User: The target is a response regulatory domain-containing protein from unclassified Elusimicrobiota.

Target sequence: MPKRDIILVEDDHLVGEIARDILTGAGYSVTWVQHPCEAVAAVKKAHPRLVITDLMMPGISGLDLCKALSADPDLKGLKIMVMSAKNFEIERRRAQMFGAAHFLPKPFTEACLLKAVKDLLHGPAAHPH

Starting antibody Fv, each chain numbered sequentially: VH: QVQLQQSDAELVKPGASVKISCKASGYDFTSSGMHWVKQKPEQGLEWIGYIAPLFDRIKYNEKFKGKATLTADKSSSTAYMQLNSLTSEDSAVYFCKMSKRQYWGQGTTLTVSS VL: DIVMTQSQKFMSTSLGNRVSVTCKASQNVRSFLAWFQQKPGQSPKTLIYSATTRQSGVPDRFTGSGSGTDFTLTINNVQSEDLAEYFCQQYEGAPNTFGGGTKLEIK

Advisor: All structures and outcomes here are computed, not measured.

User: The first round tries heavy F55L in CDR-H2 and light Y91T in CDR-L3. What do the old residues touch?

Advisor: Heavy Phe55 lies against target Val15, Ile18, Ala19, Ile22 and Phe108, while light Tyr91 contacts target His13 and hydrogen-bonds to it through the backbone. The variant scores far below the starting design, with no reliable pose. Either lost ring could be responsible.

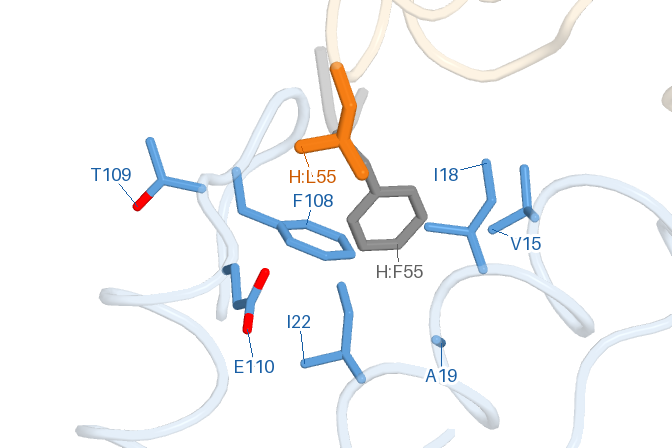
Heavy F55L near target Ile18 and Phe108, with old side chains gray, new ones orange and target residues blue. Here and below, any dashes link polar atoms that lie close in one sampled model; some don't hold up in repeat predictions, and the text doesn't count them.

User: What about heavy G33W in CDR-H1 with light F32M in CDR-L1?

Advisor: Heavy Gly33 grazes target Asp12 and Leu14; light Phe32 meets target His13, Trp32 and Gln34. A large loss is predicted, and the placement is uncertain. Tryptophan may not fit, or methionine may replace the ring poorly.

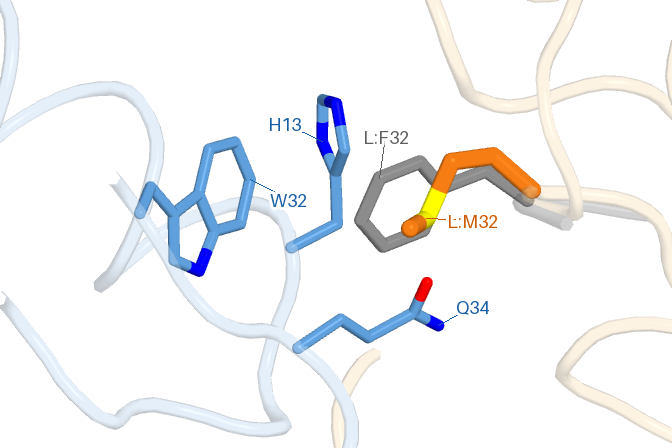
Light F32M overlaid on the parent's pose, beside target His13, Trp32 and Gln34.

User: And heavy R57P in CDR-H2 with heavy S99R in CDR-H3?

Advisor: Arg57 touches target Ile18 and pairs with Glu110. Ser99 hydrogen-bonds to target Asp12 and touches Leu14. The pair badly underperforms in silico. No dependable pose emerges, so proline strain and arginine crowding are only guesses.

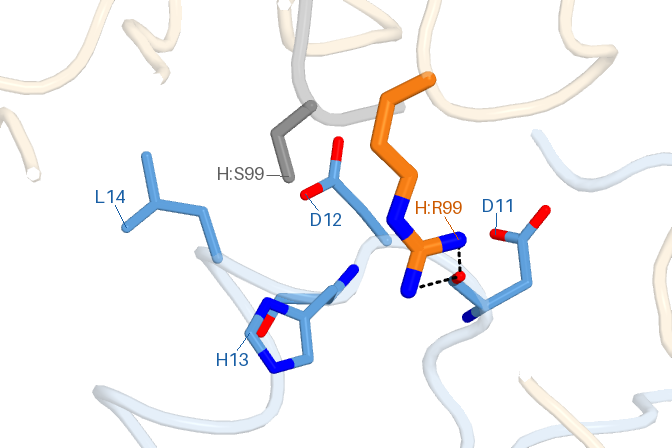
Heavy S99R near target Asp12, His13 and Leu14.

User: How do heavy S31I and light R30L, both in CDR1, fare?

Advisor: Heavy Ser31 skims target Asp12, Val15 and Lys106; light Arg30 rests on target Trp32, near the like-charged Arg20. The changes are predicted to be harmless but no help, so the parent stays. Heavy Ile31 reaches target Ala85, while light Leu30 holds no steady contact; the effects may cancel.

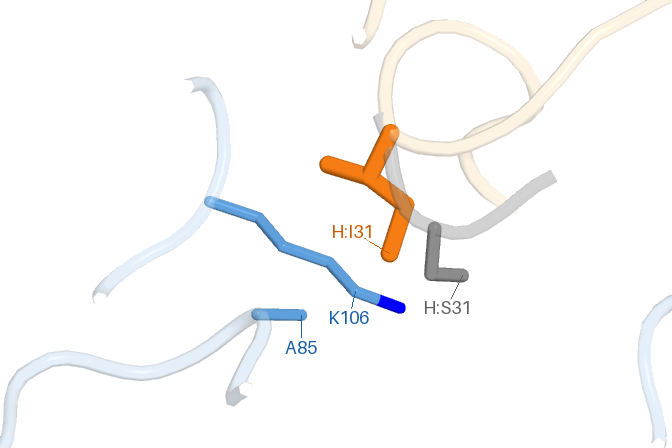
Heavy S31I with target Ala85 and Lys106.

User: Next come heavy G33A and F55Y.

Advisor: Gly33 hardly reaches the target, while Phe55 covers its hydrophobic patch around Ile18. This is a predicted gain and becomes the parent. The pose shifts: heavy Ala33 meets target Leu14, heavy Tyr55 contacts target Val15, Ile18, Pro107 and Phe108, and heavy Lys59 pairs with target Asp21. Filling a small gap while keeping a ring plausibly helps, though neither change is isolated.

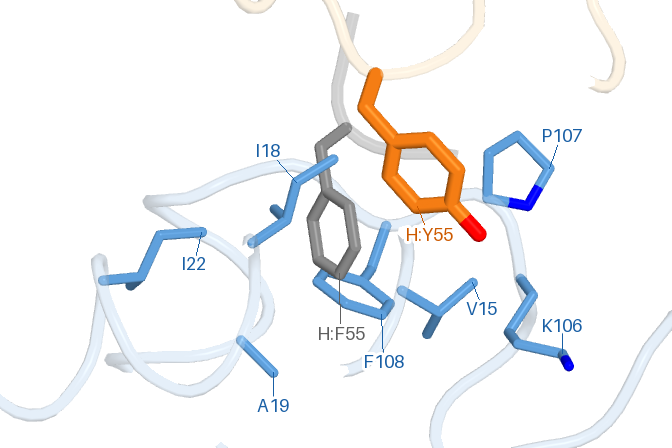
Heavy F55Y among target Val15, Ile18, Pro107 and Phe108.

User: What happens with heavy A52N and R57Y, both in CDR-H2?

Advisor: Ala52 sits against target Leu14, and Arg57 still contacts target Ile18 and Glu110. The result scores below the parent. Both new residues touch target Ile18, but heavy Ala33 loses target Leu14 and heavy Lys59 loses target Asp21. A larger residue at 52 may displace its neighbours.

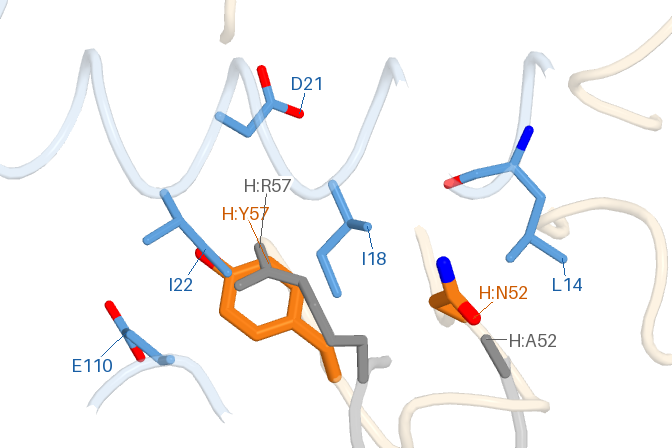
Heavy R57Y and A52N near target Leu14, Ile18 and Ile22.

User: Heavy Y55V with light R30K?

Advisor: Heavy Tyr55 spans the target's Ile18 patch, and light Arg30 hydrogen-bonds to the backbone of target Trp32. These changes are predicted to be very harmful, leaving no trustworthy pose. Valine probably cannot cover the patch, though lysine may also cost something.

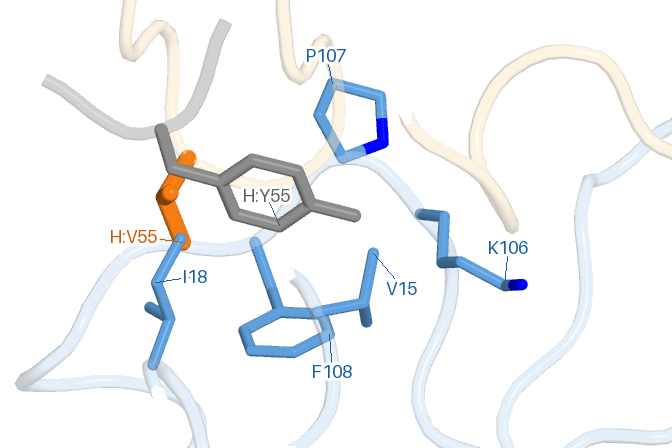
Heavy Y55V beside target Val15, Ile18, Pro107 and Phe108.

User: Suppose CDR-H2 takes heavy Y50D and A52R.

Advisor: Tyr50 only brushes target Leu14, Glu17 and Ile18, while Ala52 touches Leu14. The variant underperforms in silico. Heavy Arg52 forms a salt bridge with target Glu17, but heavy Asp50 puts a like charge nearby, and heavy Ala33 again loses target Leu14. Repulsion and crowding may outweigh the bridge.

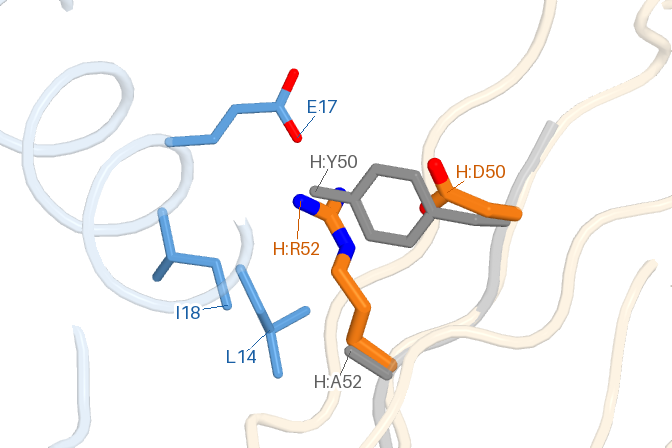
Heavy A52R and Y50D around target Leu14, Glu17 and Ile18.

User: What of heavy A33K with light E92R in CDR-L3?

Advisor: Heavy Ala33 contacts target Leu14; light Glu92 has a salt bridge and a backbone hydrogen bond with target Arg20. The predicted loss is large. Heavy Lys33 pairs with target Glu17, but light Arg92 now faces target Arg20. That repulsion, or bulk at heavy 33, could explain it.

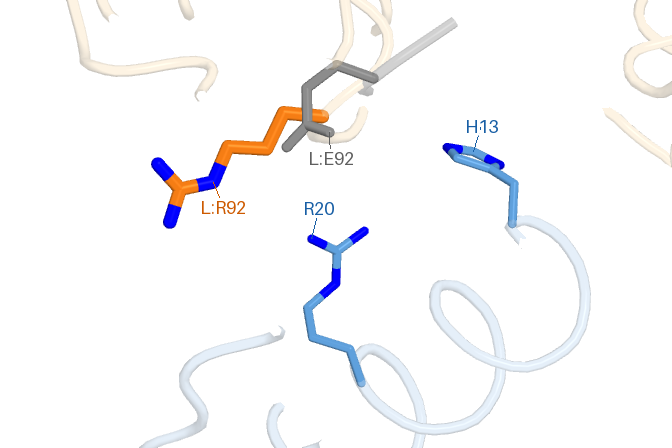
Light E92R near target His13 and Arg20.

User: Now heavy R57Y returns, with heavy S99E.

Advisor: Arg57 has its contacts with target Ile18 and Glu110, while Ser99 no longer holds any steadily. This pair outperforms the parent in silico and replaces it. Heavy Tyr57 lies on target Ile18 and hydrogen-bonds to Asp21. Heavy Glu99 hydrogen-bonds to target His13 and the Leu14 backbone, and heavy Tyr50 and Lys59 engage target Glu17. This polar network may be the benefit, and it casts suspicion on A52N in the earlier pairing.

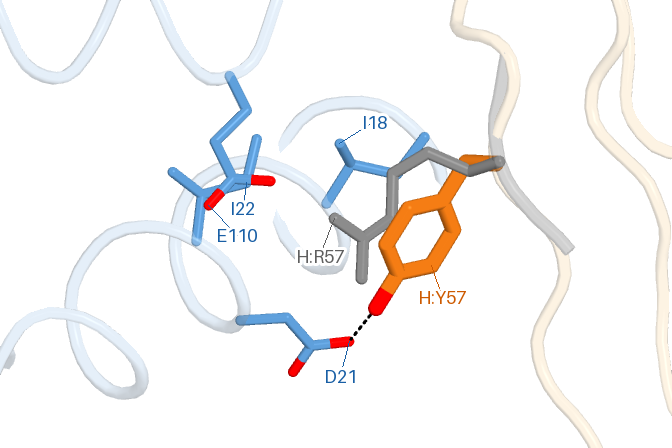
Heavy R57Y with target Ile18, Asp21 and Glu110.

User: How about heavy A52F and Y55F?

Advisor: Ala52 touches target Leu14, and Tyr55 covers target Ile18, Pro107 and Phe108. Together they are predicted to be harmful. Heavy Phe55 keeps those contacts and heavy Phe52 adds target Ile18, but heavy Glu99 loses its hydrogen bond to the target Leu14 backbone. Bulk at 52 is again a suspect.

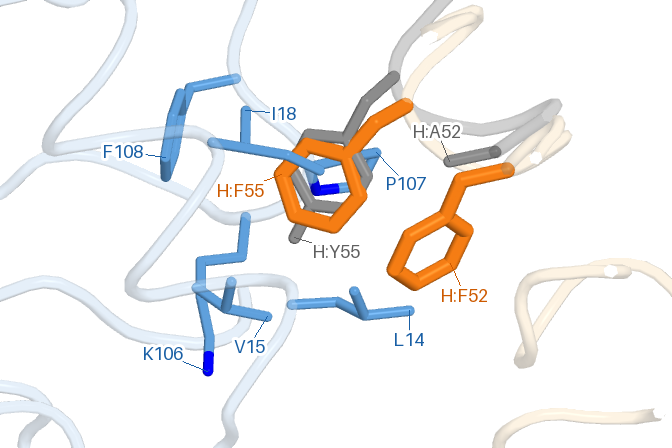
Heavy Y55F and A52F near target Leu14, Ile18 and Phe108.

User: And heavy Y55R with light S31Y in CDR-L1?

Advisor: Heavy Tyr55 holds the same patch; light Ser31 hydrogen-bonds to target His35 and, through its backbone, Gln34. The variant scores far below the parent. Heavy Arg55 hardly meets the patch, and light Tyr31 trades the His35 bond for packing. A charged side chain likely suits that hydrophobic surface poorly.

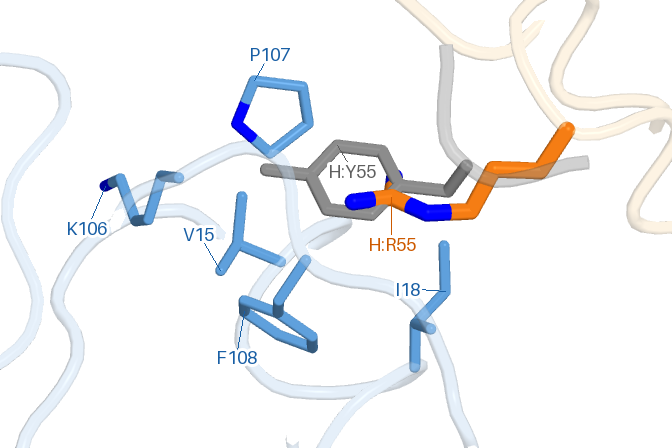
Heavy Y55R by target Ile18, Pro107 and Phe108.

User: What do heavy L54W in CDR-H2 and heavy E99V do?

Advisor: Leu54 rests on target Pro107, and Glu99 bonds to target His13 and Leu14. They bring a predicted loss. Heavy Trp54 still touches only Pro107, while heavy Val99 scarcely reaches His13. Valine's side chain cannot hydrogen-bond, which probably contributes.

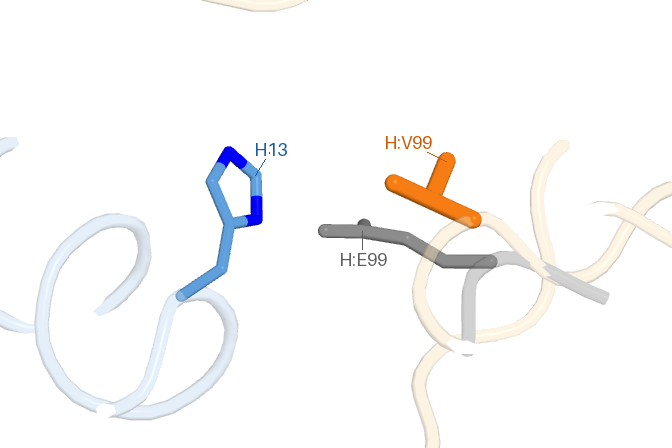
Heavy E99V near target His13, with the old binder overlaid on the new pose.

User: Heavy Y55F with light Y91F removes two hydroxyls. Does it matter?

Advisor: Heavy Tyr55 sits on the target's Ile18 patch and light Tyr91 on target His13. The variant scores level with the parent, which stays. Both rings keep their contacts, so the hydroxyls seem dispensable. Heavy Glu99 loses its Leu14 backbone bond here too, which points to A52F itself, more than that bond, for the earlier loss.

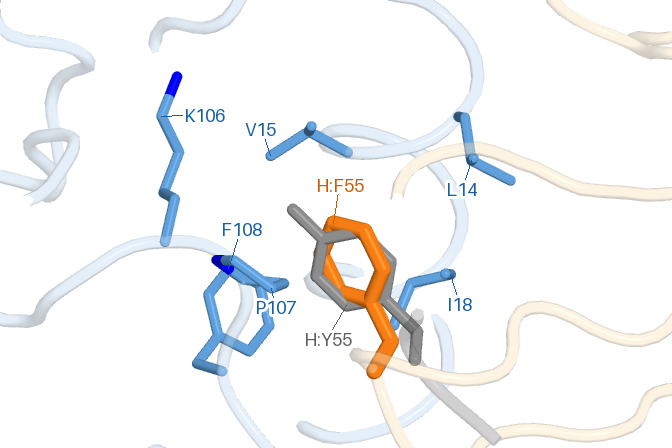
Heavy Y55F against target Ile18, Pro107 and Phe108.

User: What about heavy Y55R with heavy E99N?

Advisor: Tyr55 covers target Ile18, Pro107 and Phe108, and Glu99 anchors at target His13 and Leu14. This pair underperforms heavily in silico. Heavy Arg55 retains only Ile18, and heavy Asn99 makes just glancing contact, perhaps being too short. Both anchors appear weakened.

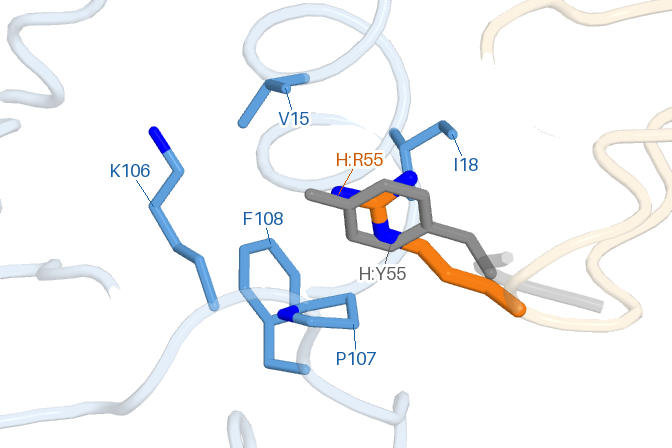
Heavy Y55R near target Ile18, Pro107 and Phe108.

User: And light E92N with light N96K, both in CDR-L3?

Advisor: Glu92 pairs with target Arg20, while Asn96 has no steady contact. The pair is predicted to be helpful and is kept. Light Asn92 gives up the salt bridge, but light Lys96 hydrogen-bonds to target His13 and pairs with Glu17. Those new bonds plausibly outweigh the lost one.

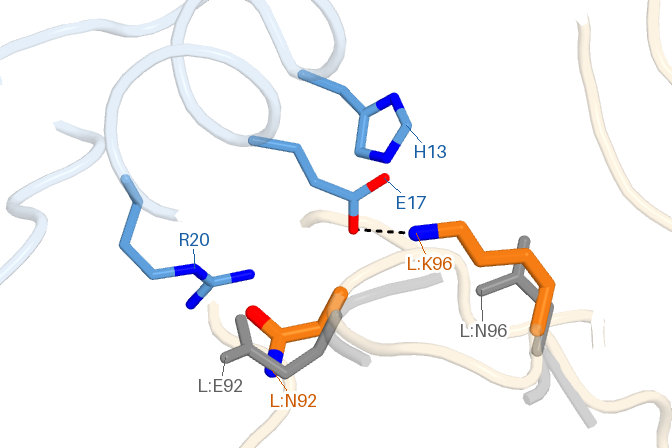
Light E92N and N96K with target His13, Glu17 and Arg20.

User: Which design is best overall?

Advisor: That one, which scores far above the start with a confidently predicted interface. It carries heavy G33A, F55Y, R57Y and S99E, plus light E92N and N96K.

Its sequence: VH: QVQLQQSDAELVKPGASVKISCKASGYDFTSSAMHWVKQKPEQGLEWIGYIAPLYDYIKYNEKFKGKATLTADKSSSTAYMQLNSLTSEDSAVYFCKMEKRQYWGQGTTLTVSS VL: DIVMTQSQKFMSTSLGNRVSVTCKASQNVRSFLAWFQQKPGQSPKTLIYSATTRQSGVPDRFTGSGSGTDFTLTINNVQSEDLAEYFCQQYNGAPKTFGGGTKLEIK

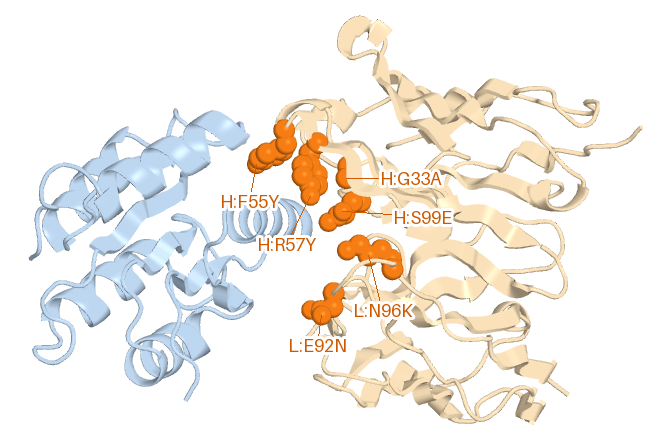
The final complex, target pale blue and binder pale orange, with changed side chains as orange spheres.

User: So what does this target want from a binder?

Advisor: The predictions favor an aromatic ring at heavy 55 over target Ile18, Pro107 and Phe108, and small alanines at heavy 33 and 52 against target Leu14. They also favor polar partners along that target helix: heavy Glu99 for His13 and the Leu14 backbone, heavy Tyr50 and light Lys96 for Glu17, heavy Tyr57 for Asp21, and heavy Lys59 for both acids. Light Arg30, Ser31 and Phe32 cover target Trp32, Gln34 and His35, with a ring at light 91 on target His13.

They disfavor nonaromatic residues at heavy 55, bulk at heavy 33 or 52, valine, asparagine or arginine at heavy 99, an acid at heavy 50 and arginine at light 92. Every change came paired with another, so these individual preferences remain inferences.